User: The target is a YceI family protein from a Chloroflexota bacterium: MTAAATAAATAAATAAAPTASPTPRSAGTGAGTGDGLEGTWALAQGSDSFVGYRVREELVGIGAKTAVGRSGAVTGTLEFDGSAITVVSVEADLTQLQSDDSRRDRALRGRGIETSTFPTATFELTDPIAIEVAPEEGVPIAASAVGELTLHGVTRTVEIALEGQLSGGLVVVVGSTEIEFSDYDIVAPSAPIVLSIEDRGVMEFQLIFERA
The starting minibinder is: RRLTFEERLRFFLSMMAKPPFDEDEFEREFRERIVEDEEDERFLERFLERVREGSSPLELFRFFTRHFRRR
Where does it sit?

Model: Its first and fourth helices lie against the target's strands, which present hydrophobic Phe50, Val172 and Val174 among polar Glu163, Gln165 and Gln206. Target loops around Asp48, Asp100 and Gly138 border the site. All structures and binding effects here are computed predictions, not laboratory measurements.

User: I'll name binder substitutions and the target residues they face, beginning with p.Lys18Leu/p.Leu58Ile/p.Arg62Lys. Lys18 grazes Arg70, Leu58 covers Ala161, Leu162, Glu163, Val174 and Gly175, and Arg62 forms a salt bridge with Glu163.

Model: This design is predicted to diminish binding, so the start remains the current lead. Leu18 gains a backbone hydrogen bond to Arg70, but Ile58 loses Ala161 and Lys62 loses the salt bridge. Those losses probably outweigh the gain.

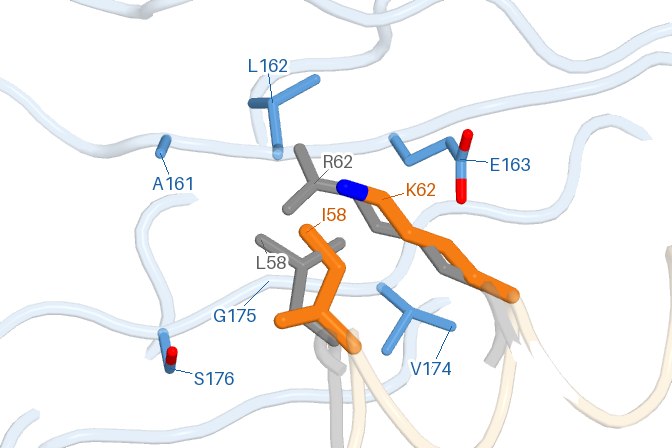
Binder p.Leu58Ile/p.Arg62Lys near target Ala161, Glu163 and Val174, with old side chains gray, new ones orange and target residues blue. Here and below, any dashes link polar atoms that lie close in one sampled model; some don't hold up in repeat predictions, and the text doesn't count them.

User: What about p.Ser14Lys/p.Met16Phe/p.Phe61Leu? Ser14 brushes Asp48, Met16's backbone hydrogen-bonds to Arg70, and Phe61 spans Glu163, Gln165, Val172 and Val174.

Model: It is predicted to be severely damaging. Lys14 meets Asp48 and Phe16 adds Phe50, but Leu61 keeps only Val174. Leucine may be too small to replace the ring.

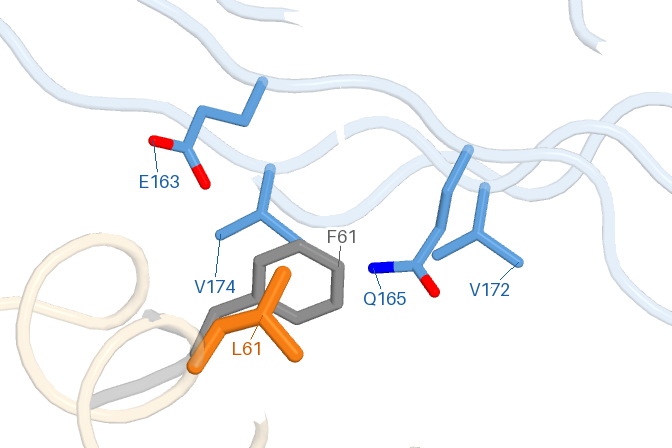
Binder p.Phe61Leu near target Glu163, Gln165, Val172 and Val174.

User: And p.Leu13Ile/p.Lys18Arg/p.Leu58Ile? Leu13 rests against Val172 and Gln206, its backbone hydrogen-bonding to the latter; Lys18 skims Arg70, and Leu58 covers the Ala161 patch.

Model: Together they are predicted to diminish binding. Ile13 adds Ile208 and Arg18 stays peripheral, while Ile58 again misses Ala161. Branching nearer the backbone may shorten its reach.

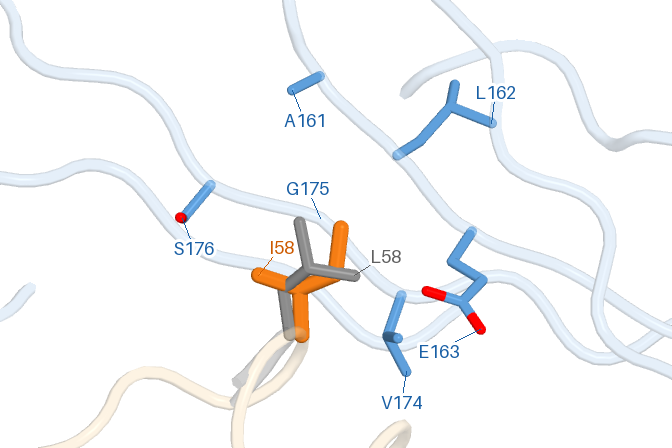
Binder p.Leu58Ile near target Ala161, Leu162 and Val174.

User: How does p.Leu13Tyr/p.Phe21Pro fare? Leu13 meets Val172 and Gln206, and Phe21 grazes Arg70.

Model: The pair is predicted to diminish binding sharply. Tyr13 keeps leucine's partners, Pro21 makes no lasting contact, and binder Phe61 loses Val172. Tyrosine's bulk might shift the helices, or proline might distort the loop.

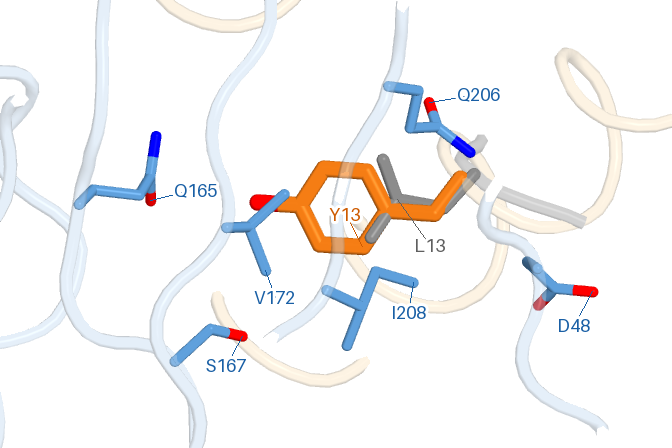
Binder p.Leu13Tyr near target Val172, Gln206 and Ile208.

User: Consider p.Leu9Ser/p.Lys18Gln/p.Ser56Gln. The original contacts are all light: Leu9 with Gln165 and Ser167, Lys18 with Arg70, and Ser56 with Arg54, Ser176 and Glu204.

Model: This is predicted to be damaging. Gln56 hydrogen-bonds to Ser176 and meets Val202, but Ser9 disengages and binder Phe61 loses Glu163. The new bond apparently cannot compensate.

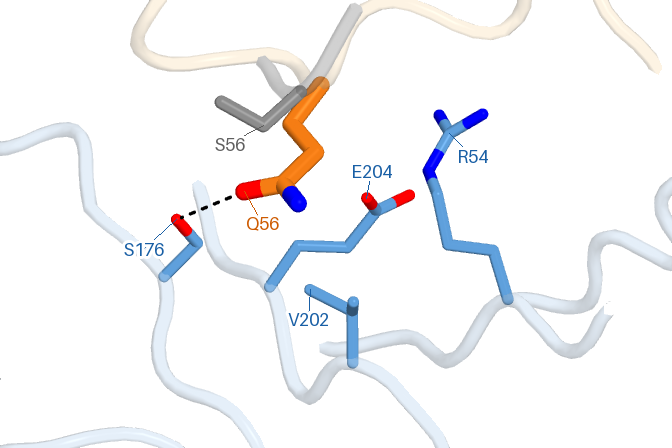
Binder p.Ser56Gln near target Arg54, Ser176, Val202 and Glu204.

User: What of p.Leu9Ala/p.Leu58Asn, with Leu9 brushing Gln165 and Ser167, and Leu58 on the Ala161 patch?

Model: Heavily damaging, the prediction says. Ala9 only skims Ser167, while Asn58 hydrogen-bonds to Ser176 but gives up Ala161 and Leu162. A polar amide probably suits this largely nonpolar patch poorly.

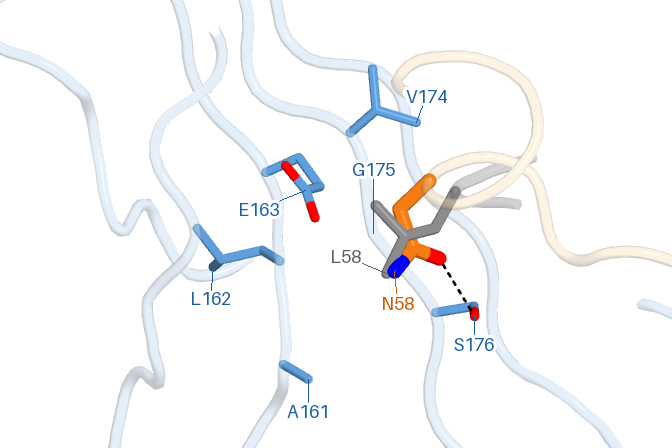
Binder p.Leu58Asn near target Ala161, Leu162 and Ser176.

User: In p.Glu6Tyr/p.Phe61Glu, Glu6 starts near the like-charged Glu137, and Phe61 lies across Val172, Val174 and their polar neighbors.

Model: These substitutions are predicted to diminish binding greatly. Tyr6 settles against Ser167 and Gly168. Glu61 hydrogen-bonds to Gln165, but loses Val172 and brings negative charge beside Glu163, both likely penalties.

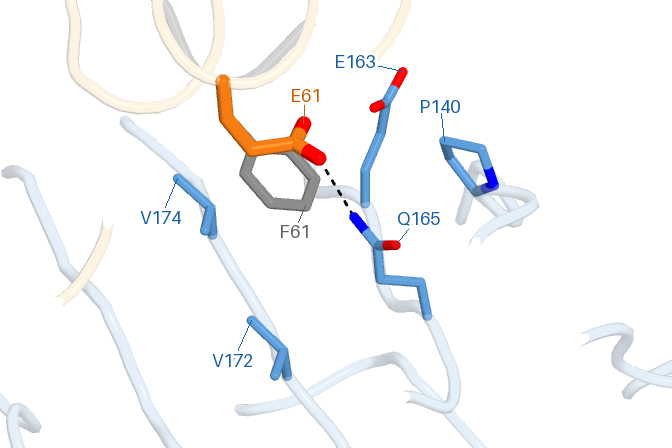
Binder p.Phe61Glu near target Glu163, Gln165 and Val174.

User: How about p.Phe5Leu/p.Arg10Met/p.Phe12Gly? Phe5 leans on Gly138, Arg10 skirts Ser167, Gly168 and Leu170, and Phe12 grazes Gln206.

Model: The combination is predicted to be damaging. Leu5 and Met10 make only faint contacts, and Gly12 none that persist. Losing both rings may weaken packing, and glycine tends to destabilize helices.

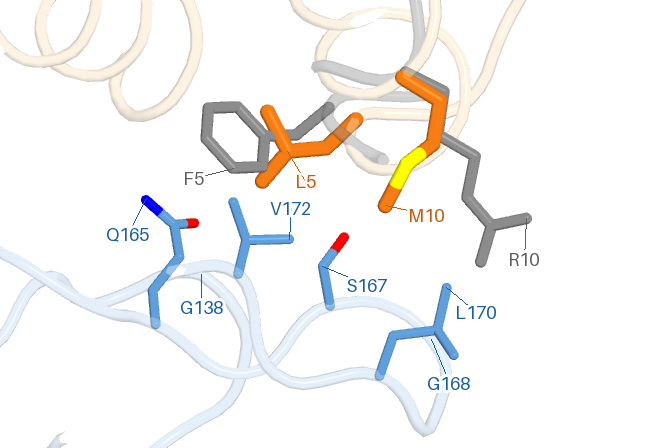
Binder p.Phe5Leu/p.Arg10Met near target Gly138, Ser167 and Leu170.

User: And p.Glu6Gln/p.Ala17Gly, where Glu6 neighbors Glu137 and Ala17 nestles against Asp48 and Phe50?

Model: That is predicted to diminish binding. Gln6 replaces repulsion with a hydrogen bond to Glu137, but Gly17 hardly reaches its partners. The missing methyl group may cost both contact and helix stability.

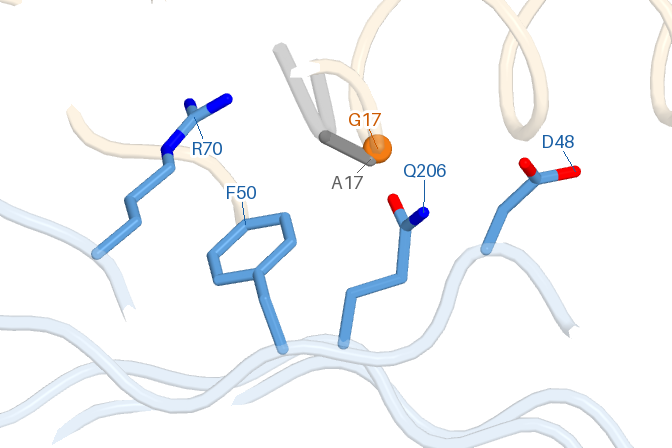
Binder p.Ala17Gly near target Asp48 and Phe50.

User: Take p.Arg62Asn/p.Arg69Thr. Arg62 pairs with Glu163, while Arg69 hydrogen-bonds to Gly138's backbone and touches Val139.

Model: Replacing both is predicted to be damaging. Asn62 offers Glu163 only a neutral hydrogen bond, and Thr69 just brushes Gly138. Losing the charge pairing is a plausible cause.

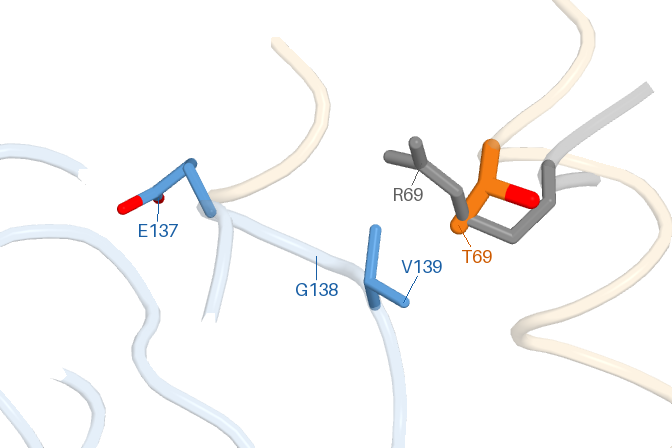
Binder p.Arg69Thr near target Glu137, Gly138 and Val139.

User: What happens with p.Arg10Tyr/p.Met16Leu/p.Phe61Ala? Arg10 skirts the Gly168 loop, Met16 bonds to Arg70 through its backbone, and Phe61 covers Val172 and Val174.

Model: The design is predicted to diminish binding drastically. Its placement is too uncertain to read contacts from, though the outcome matches the other designs lacking Phe61.

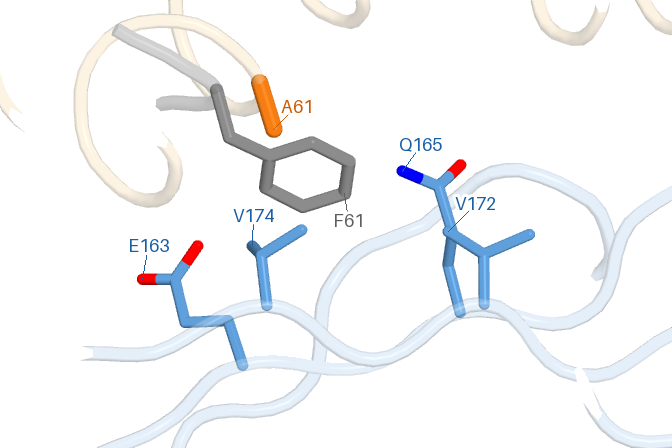
Binder p.Phe61Ala with target Gln165, Val172 and Val174.

User: And p.Leu13Ile/p.Arg62Tyr, with Leu13 against Val172 and Gln206, and Arg62 bridging to Glu163?

Model: This pairing is predicted to be very damaging. Ile13 again adds Ile208, but Tyr62 scarcely reaches Glu163. All three Arg62 replacements lose the salt bridge, suggesting that it matters.

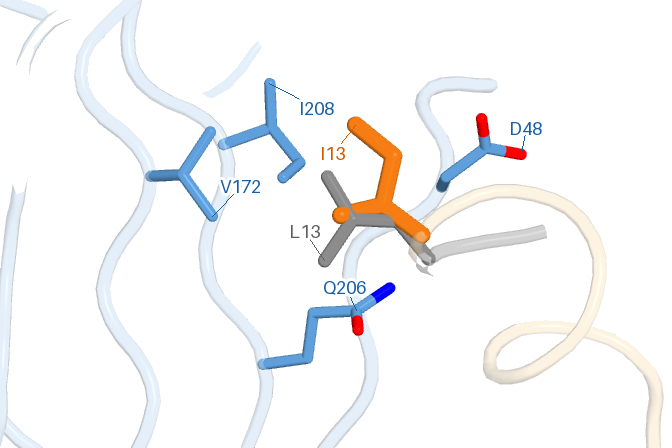
Binder p.Leu13Ile near target Val172, Gln206 and Ile208.

User: What about p.Phe21Ala/p.Gly54Asp/p.Arg69Lys? Phe21 grazes Arg70, Gly54 grazes the target's Arg54, and Arg69 holds Gly138 and Val139.

Model: It is predicted to be tolerated, with essentially no change, and the current lead stays. Asp54 meets Thr66, while Ala21 and Lys69 make no stable contact. The lost contacts may be dispensable, or offset by the new one.

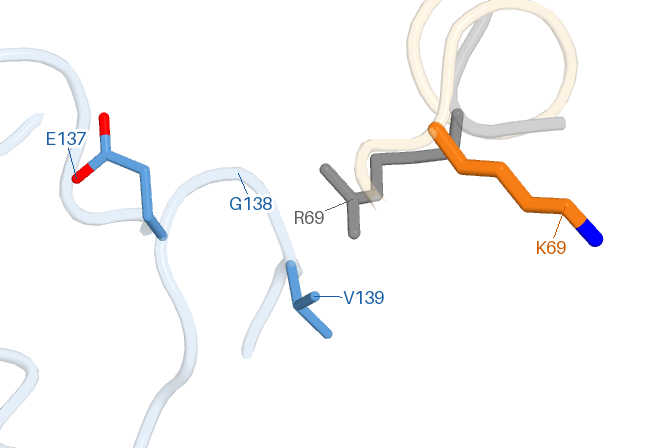
Binder p.Arg69Lys near target Glu137, Gly138 and Val139.

User: Consider p.Phe5Tyr/p.Leu13Ala/p.Ser56Thr. Phe5 rests on Gly138, Leu13 on Val172 and Gln206, and Ser56 brushes Arg54, Ser176 and Glu204.

Model: This design is predicted to boost binding and becomes the current lead. Tyr5 keeps Gly138 and hydrogen-bonds to Gln165, Ala13 retains only the backbone bond to Gln206, and Thr56 stays peripheral. The added hydroxyl may anchor the first helix while alanine lets it settle closer, but neither effect is isolated.

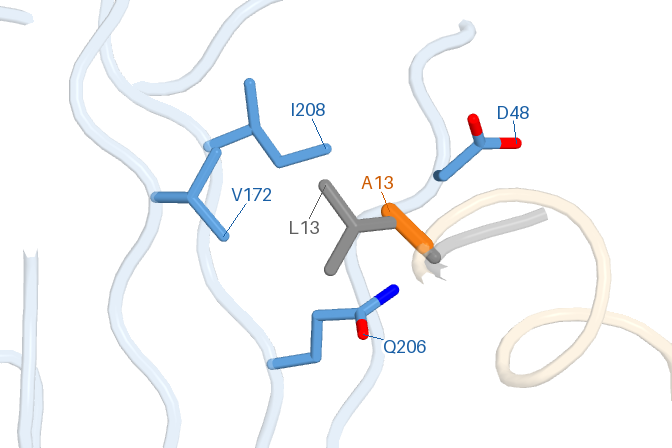
Binder p.Leu13Ala near target Val172 and Gln206.

User: On that background, how does p.Glu6Pro/p.Ala17Arg do? Glu6 touches Ser167 and Gly168 near Glu137, and Ala17 meets Asp48 and Phe50.

Model: The pair is predicted to be advantageous and joins the current lead. Pro6 rests on Gly168, Arg17 keeps alanine's partners, and binder Pro19 gains Val68 and Arg70. Proline removes a like-charge pairing and often suits a helix's first turn. Arginine may complement Asp48, although no salt bridge appears.

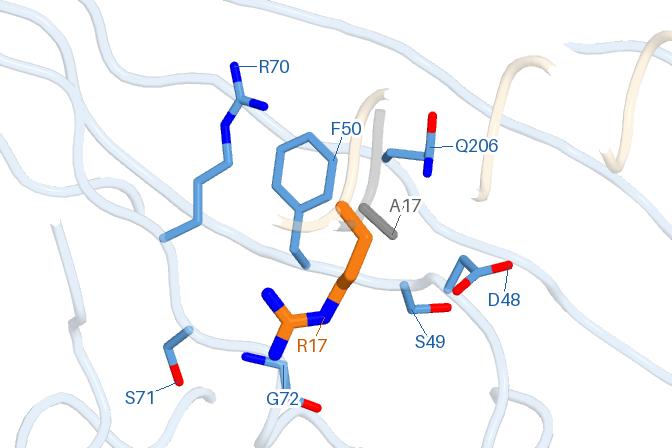
Binder p.Ala17Arg near target Asp48, Phe50 and Arg70.

User: And p.Tyr5Asp/p.Leu9Tyr/p.Thr56Asn? Tyr5 engages Gly138 and Gln165, Leu9 now lies against Gln165 and Val172, and Thr56 skims Arg54, Ser176 and Glu204.

Model: They are predicted to diminish binding, so none is kept. Asn56 meets Arg54, but Asp5 disengages and Tyr9 loses Val172, which probably loosens the first helix.

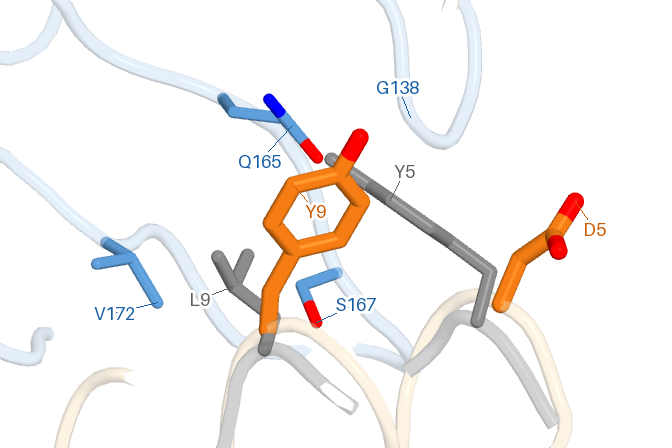
Binder p.Tyr5Asp/p.Leu9Tyr near target Gly138, Gln165 and Val172.

User: How about p.Leu9Asp/p.Arg17Ala/p.Leu58Phe? Leu9 contacts Gln165 and Val172, Arg17 contacts Asp48 and Phe50, and Leu58 covers the Ala161 patch.

Model: Against the current lead, this is predicted to be damaging. Asp9 trades Val172 for hydrogen bonds to Gln165 and Ser167, Ala17 keeps arginine's partners, and Phe58 adds Ser176. The contacts offer no clear explanation, though burying aspartate could be costly.

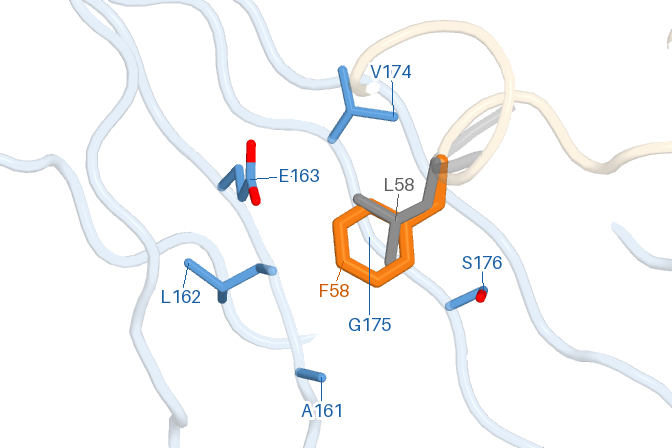
Binder p.Leu58Phe near target Ala161, Val174 and Ser176.

User: What of p.Leu9Phe/p.Phe12Tyr/p.Arg69Lys? Leu9 spans Gln165 and Val172, Phe12 grazes Gln206, and Arg69 now rests on Pro140.

Model: These are predicted to diminish binding substantially. Phe9 loses Gln165, Tyr12 stays marginal, and Lys69 only brushes Gly138. Since Lys69 also appears in a tolerated design, the added bulk at position 9 or 12 is more suspect.

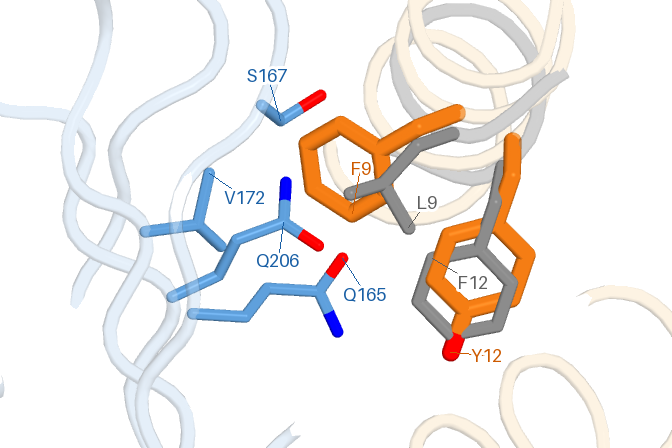
Binder p.Leu9Phe/p.Phe12Tyr near target Gln165, Val172 and Gln206.

User: Which design is best overall?

Model: The one carrying p.Phe5Tyr/p.Glu6Pro/p.Leu13Ala/p.Ala17Arg/p.Ser56Thr, which is predicted to bind better than the start, with a confidently modelled interface: RRLTYPERLRFFASMMRKPPFDEDEFEREFRERIVEDEEDERFLERFLERVREGSTPLELFRFFTRHFRRR

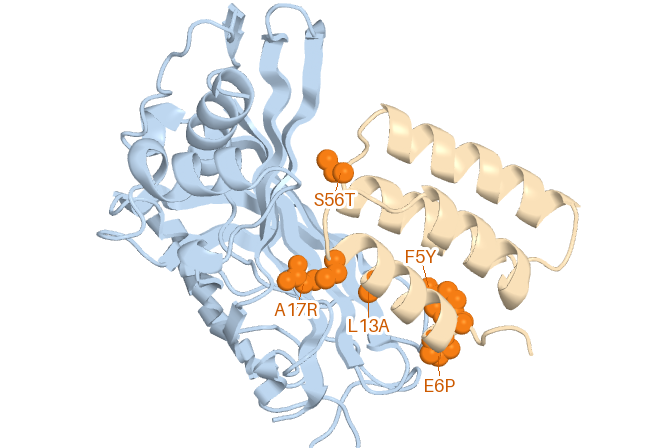
The whole final complex, with the target pale blue, the binder pale orange and side chains differing from the start as orange spheres.

User: What does this target want from a binder?

Model: Every design changes several residues, so individual preferences are inferences. On the binder's fourth helix, the predictions favor Leu58 over target Ala161 and Leu162, aromatic Phe61 across target Val172 and Val174, and Arg62 paired with target Glu163. In the best design, binder Arg66 also bridges to Glu163.

On the first helix, they favor Tyr5 bonding to target Gln165, Pro6 against target Gly168, medium-sized hydrophobic Leu9 on target Val172, a small Ala13, and Arg17 beside target Asp48 and Phe50. The backbones of binder residues 13 and 16 hydrogen-bond to target Gln206 and Arg70.

They disfavor shrinking or charging Phe61, replacing Leu58 or Arg62, bulky residues at 9 and 13, and glycine in the first helix. Designs that trade hydrophobic packing at 9, 58 or 61 for a new hydrogen bond are all predicted to bind less well.